# Mutating a minibinder against malonate decarboxylase acyl carrier protein

The target is malonate decarboxylase acyl carrier protein from Bacillaceae.

Target sequence: MEKISYTFPATKQIEHFAHVGVVGSGDLEVIIKPTNHSKTNITIRTGIRGYKTIWESVIHRFFQEHDISAEVKINDFGATPGVVKLRLEQALEVCCHDKYNKN

Starting binder sequence: NKLKLFLLKKIVQSDLKKLEKTLKRRLKKGLYKKAARLFKSFAFEHIEWAAKQSKELKKYVKKELVKFAKRVFGKYKDKVDIDDLINAVNN

Backbone model:
Amino acid sequence: MEKISYTFPATKQIEHFAHVGVVGSGDLEVIIKPTNHSKTNITIRTGIRGYKTIWESVIHRFFQEHDISAEVKINDFGATPGVVKLRLEQALEVCCHDKYNKN
Amino acid sequence: NKLKLFLLKKIVQSDLKKLEKTLKRRLKKGLYKKAARLFKSFAFEHIEWAAKQSKELKKYVKKELVKFAKRVFGKYKDKVDIDDLINAVNN
């Protein structure tokens, strides 16, 4: 199992915890916990080695457009990048209802 | 490697079913722009991933995404520019 971490500056507070996803092959679990640390701290546990460049691309694209002060924990069971995007958007919808509806 | 390609195509089809579920929910709620944005973002990630696997998988994924866009967004064509979605897949 490989562990990968990313940190981004953040300015927006969120109010709600989110726990979404599927524990199963080809999917992932996402946990979002609000923080007051003014950063998005992402920790990924993945059973697939050699995907660090792919994770970097998907995570950077996603969090460049979503400003949240939070701890984000991802448990990956072999998801493709599109499914990663899908589950992250689902988690954001749960934790950040008003922010998700922002243009 | 025909077996690898076959298995990757099944992964693509499984992933498209997950995408379809979310898109249909957004379209039923009238969230047309958010549905279109999700489709384009998902398509970009899948095409980029597929291209790293093989030219054959990239071609398959693009073809399936075009068919998917027409099928899923077809009855919403007054609200969603389907040609824009297809252009995003092909460009």

Every structure and outcome here is a computed prediction, and no affinity has been measured.

## Round 1: I11K

The binder's I11, on helix 1, only grazes the target's T80. In a word, the predicted effect of I11K is neutral. The lysine lies against T80 and hydrogen-bonds to the target's G78 backbone, while the binder's F42 and H46 pick up contacts with the target's V83 and T80, respectively. These additions bring no clear benefit, and the starting design remains the running best.

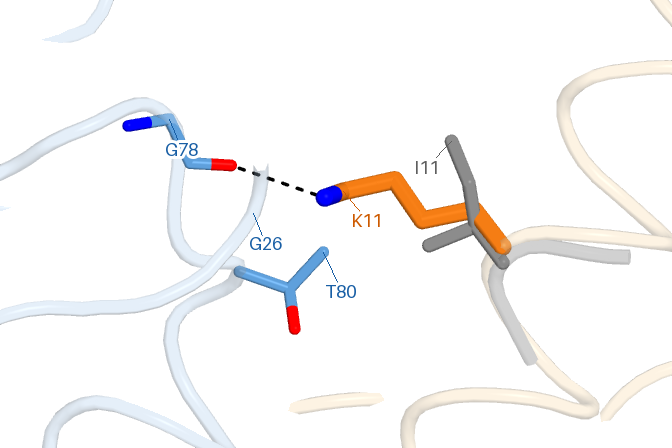
Close-up of I11K with the target's G26, G78 and T80, showing the old side chain in gray, the new one in orange and target residues in blue. Dashes in these pictures mark polar contacts in a single prediction; a bond that most other predictions lack is treated as absent in the text.

## Round 2: E45N

On binder helix 2, E45 forms a salt bridge with the target's R61 and rests against its P81. Evaluated against the running best, E45N is predicted to bind far more loosely. No reliable docking arrangement emerges, so there are no new contacts to read. Asparagine is shorter and uncharged, which suggests that the charge pair with R61 is an anchor. E45 stays.

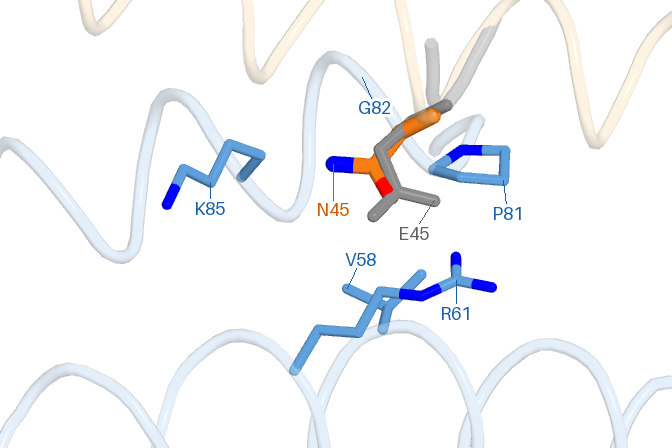
Close-up of E45N with the target's V58, R61, P81, G82 and K85.

## Round 3: R26Y

The binder's R26, on helix 1, makes a salt bridge with the target's E89. For R26Y, the predicted result is a gain in binding over the running best. The tyrosine instead lies against the target's E93 and hydrogen-bonds to it, and the binder's H46 gains packing and a backbone hydrogen bond at the target's G82. A broad ring with a polar tip may suit this patch better than a flexible charged chain, though the shift at H46 could contribute. R26Y is carried forward.

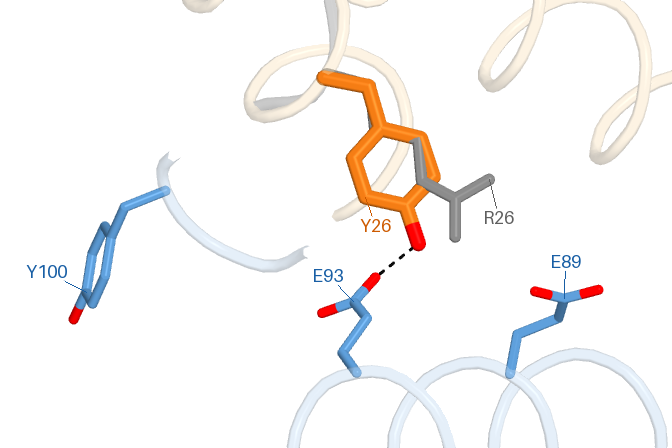
Close-up of R26Y with the target's E89, E93 and Y100.

## Round 4: V89I

The binder's V89 sits on helix 4 and has no persistent contact with the target. The computed change in binding for V89I is essentially none. Isoleucine makes no lasting contact either, so its extra methyl group presumably has little to offer. The running best keeps V89.

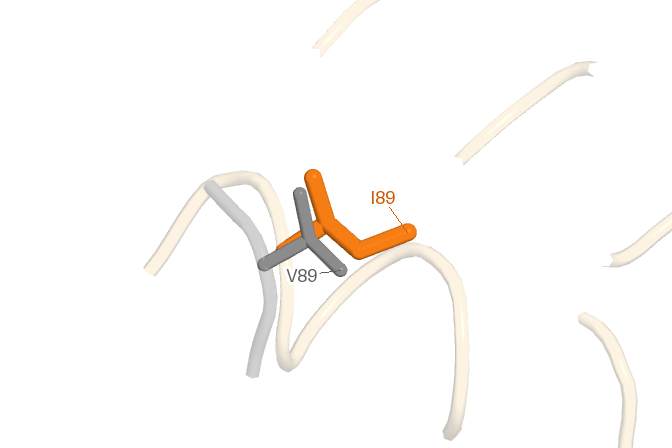
Close-up of V89I, with no target residue near enough to draw.

## Round 5: K18P

On binder helix 1, K18 hydrogen-bonds to the target's G26 backbone and forms a salt bridge with its D27, despite lying near the target's positive R87. When K18P is introduced, the modelled complex is far weaker. Proline touches only the target's L86, and both polar interactions disappear. That loss is a likely cause, perhaps compounded by proline's tendency to disrupt helices. K18 is retained.

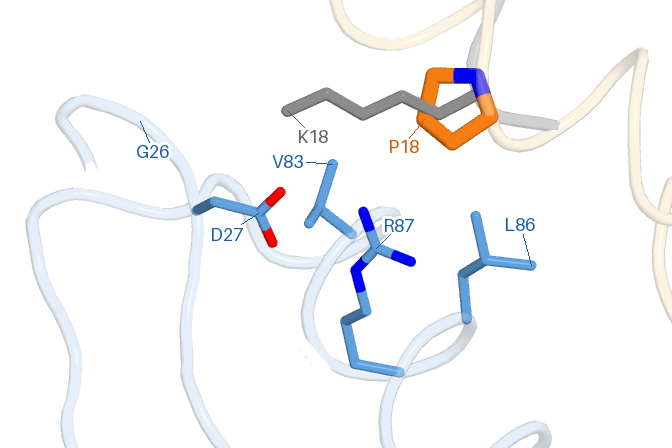
Close-up of K18P with the target's G26, D27, V83, L86 and R87.

## Round 6: K18R

Arginine now replaces the same binder lysine, the partner of the target's G26 and D27. Summed up in a word, the prediction for K18R is worse. Arginine preserves the D27 salt bridge and presses against the target's D27 and V83, but it loses the G26 hydrogen bond and still faces the like charge of R87. Positive charge alone seems insufficient, and lysine's compact tip may fit this loop better. The mutation is dropped.

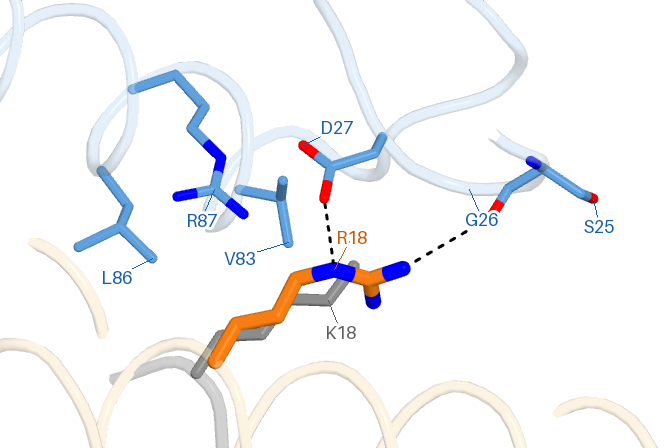
Close-up of K18R with the target's S25, G26, D27, V83, L86 and R87.

## Round 7: E45K

This mutation reverses the charge of the binder's E45, which pairs with the target's R61 and touches its P81. The variant under evaluation, E45K, is expected to bind far more loosely than the running best. As with asparagine, the binder finds no convincing placement. Both substitutions remove the negative charge, pointing to the salt bridge as the essential feature, and lysine probably adds repulsion from R61. E45 stays.

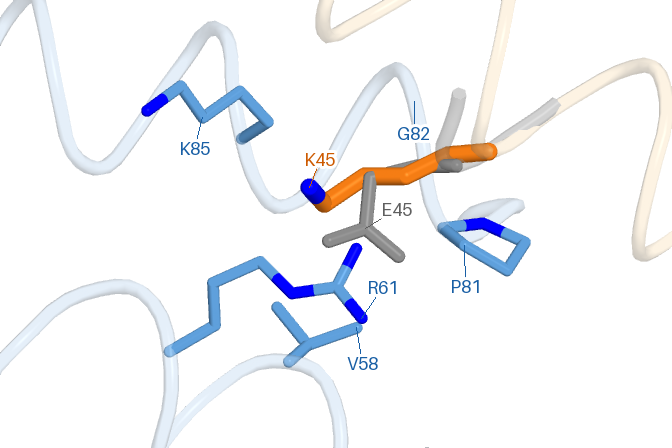
Close-up of E45K with the target's V58, R61, P81, G82 and K85.

## Round 8: K18E

The binder's K18 engages the target's G26 and D27, with the target's positive R87 close by. With K18E, predicted binding shows a large loss relative to the running best. Glutamate does form a salt bridge with R87, but it gives up both G26 and D27. Its carboxylate cannot donate a hydrogen bond and would tend to repel D27, so the exchange is probably a poor one. The lysine remains.

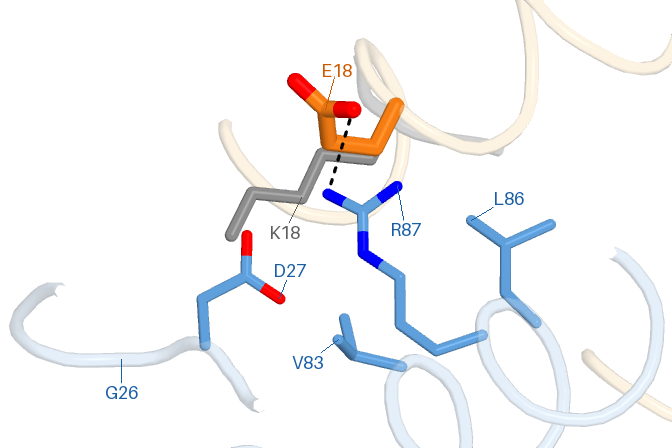
Close-up of K18E with the target's G26, D27, V83, L86 and R87.

## Round 9: H46Q

In the running best, H46 on binder helix 2 hydrogen-bonds to the target's T80 and G82 backbone, and it also nestles against G82. For H46Q, the computed change in binding is a large increase. Glutamine makes the same contacts, so they do not explain the gain. Possibly its flexible amide achieves better hydrogen-bond geometry than a rigid ring can. H46Q joins R26Y in the running best.

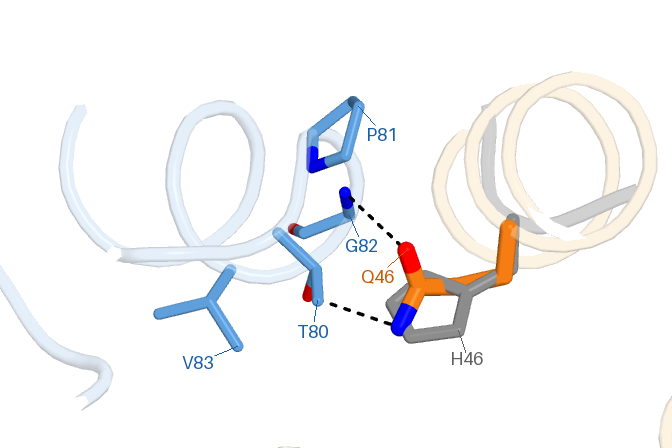
Close-up of H46Q with the target's T80, P81, G82 and V83.

## Round 10: E48L

The binder's E48, on helix 2, shares the target's R61 with E45, forming its own salt bridge. When E48L is introduced, the predicted complex is about as tight as before. Leucine merely brushes R61, yet losing the bridge costs little. E48 thus appears to be an auxiliary partner while E45 is present. The running best keeps E48.

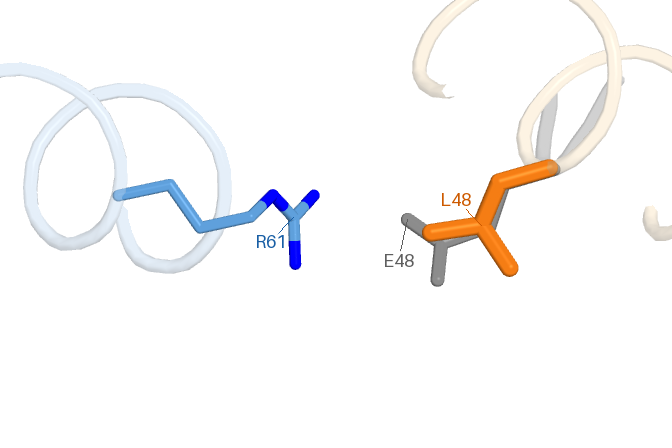
Close-up of E48L with the target's R61.

## Round 11: I82L

I82, on binder helix 4, makes no sustained contact with the target. The one-word prediction for I82L is neutral. Leucine also stays off the interface, and exchanging these similar hydrophobic side chains probably leaves the binding face undisturbed. The mutation is not kept.

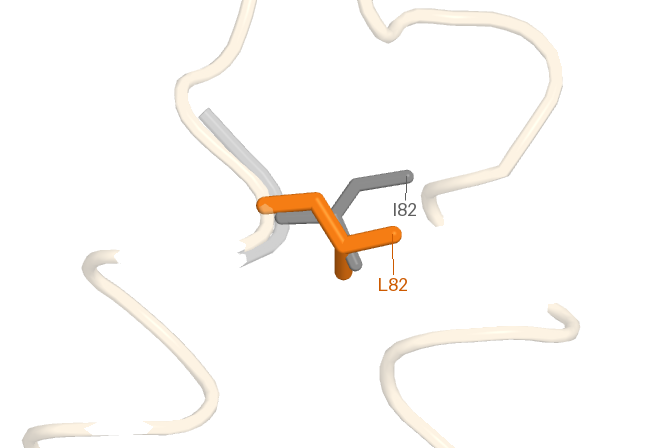
Close-up of I82L, with no target residue near enough to draw.

## Round 12: A88S

Farther along binder helix 4, A88 likewise lacks a regular target partner. On evaluation, A88S is predicted to bind about as tightly as the running best. Serine's hydroxyl finds no lasting partner on the target, which would account for the result. A88 stays.

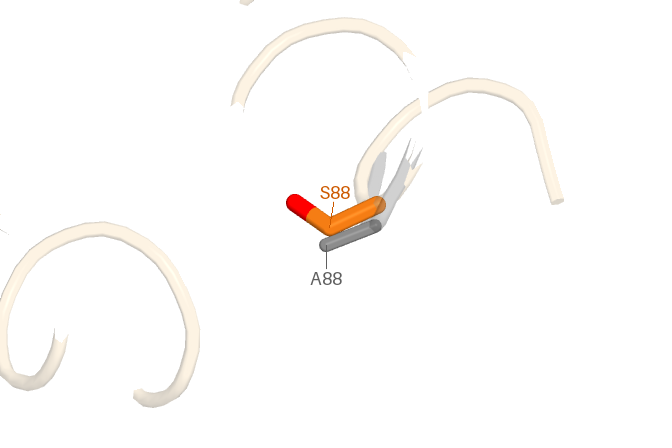
Close-up of A88S, with no target residue near enough to draw.

## Round 13: V89I

The binder's V89, still without a stable target contact, is mutated again, now with H46Q present. Predicted binding for V89I is on a par with the running best. Isoleucine again stays clear of the target, apparently unaffected by the change on helix 2. The valine is retained.

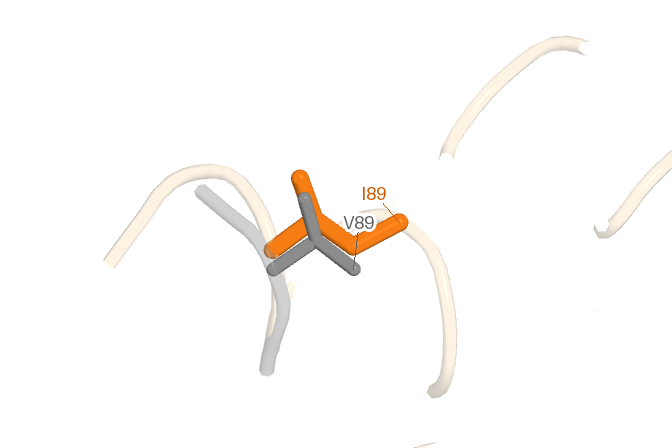
Close-up of V89I, with no target residue near enough to draw.

## Round 14: K18E

The charge reversal at the binder's K18 is also repeated with H46Q present, where the lysine still holds the target's G26 and D27. The computed change in binding for K18E is a decrease, plain though less severe than before. Glutamate again trades those partners for the target's R87, and the binder's Y32 loses a backbone hydrogen bond to the target's N103. Q46 may cushion the loss, but the G26 and D27 contacts still seem to matter. K18 stays.

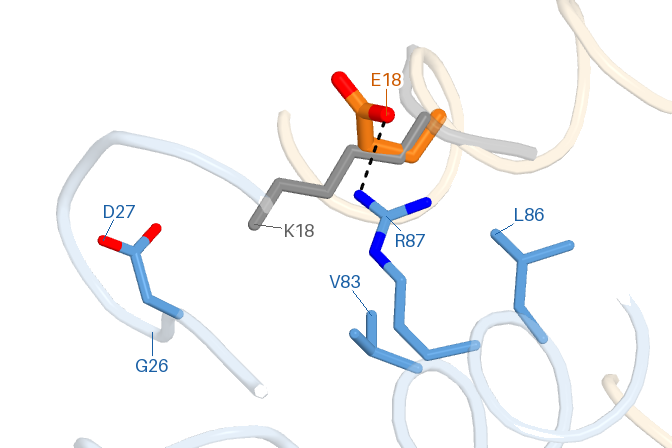
Close-up of K18E with the target's G26, D27, V83, L86 and R87.

## Round 15: L3F

L3 lies near the start of binder helix 1 and has no consistent contact with the target. When L3F is introduced, the modelled complex is about the same in strength. The phenylalanine ring does not engage the target either, so its added bulk likely goes unused. The running best is unchanged.

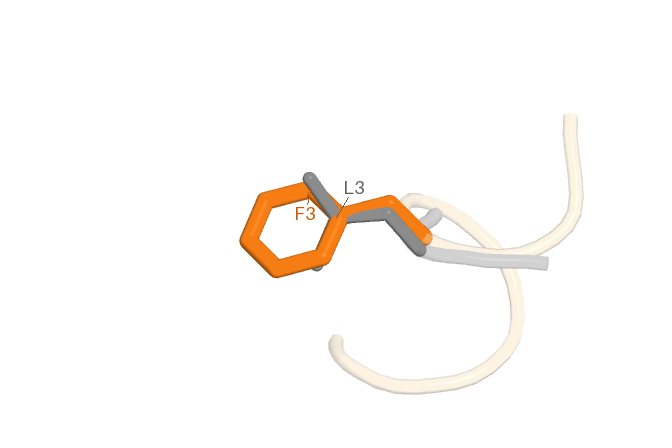
Close-up of L3F, with no target residue near enough to draw.

## Round 16: F44L

The binder's F44, on helix 2, leans against the target's R61. In a word, F44L is predicted to be neutral. Leucine maintains that contact, and the binder's K34 gains a backbone hydrogen bond to the target's N103. A nonpolar side chain seems sufficient here, with no need for an aromatic ring. F44 is kept.

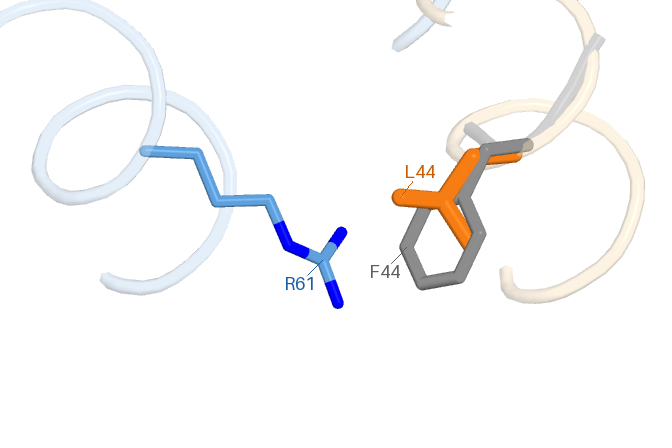
Close-up of F44L with the target's R61.

## The best design

The best design overall carries R26Y/H46Q. It has a confidently modelled interface and is predicted to bind far better than the starting design.

Final binder sequence: NKLKLFLLKKIVQSDLKKLEKTLKRYLKKGLYKKAARLFKSFAFEQIEWAAKQSKELKKYVKKELVKFAKRVFGKYKDKVDIDDLINAVNN

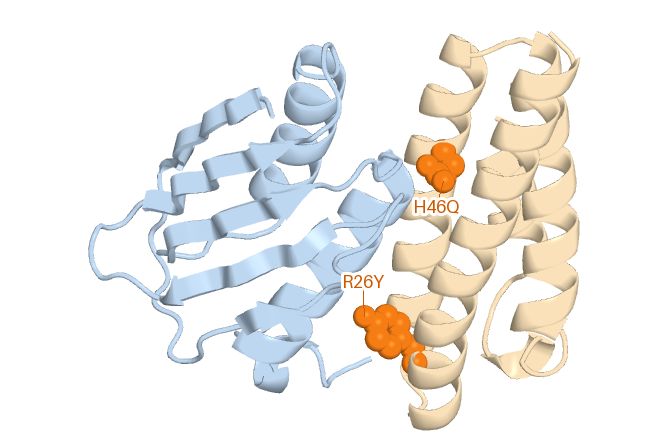
The whole final complex, with the target in pale blue, the binder in pale orange and side chains that differ from the start as orange spheres.

## What this target wants from a binder

The predictions favor two charged anchors on the binder: glutamate at 45 for the target's R61, and lysine at 18 for its G26 backbone and D27. They also favor glutamine at binder position 46, hydrogen-bonding to the target's T80 and G82, and tyrosine at 26, combining packing with a hydrogen bond to the target's E93.

Around these, the binder's F42 and W49 cover the target's T80 to V83 stretch, while its D15, R25 and S41 supply polar contacts to the target's T80, E93 and K85, respectively. These positions are never mutated, so their individual importance is unknown. Binder positions 44 and 48 each tolerate leucine, and the substitutions tried at 3, 11, 82, 88 and 89 make little predicted difference.

The predictions argue against removing the negative charge at binder position 45 or replacing K18, even with arginine. They also discourage judging a mutation by its contacts alone: I11K adds contacts to no clear effect, whereas H46Q keeps the same partners and gives a large predicted gain.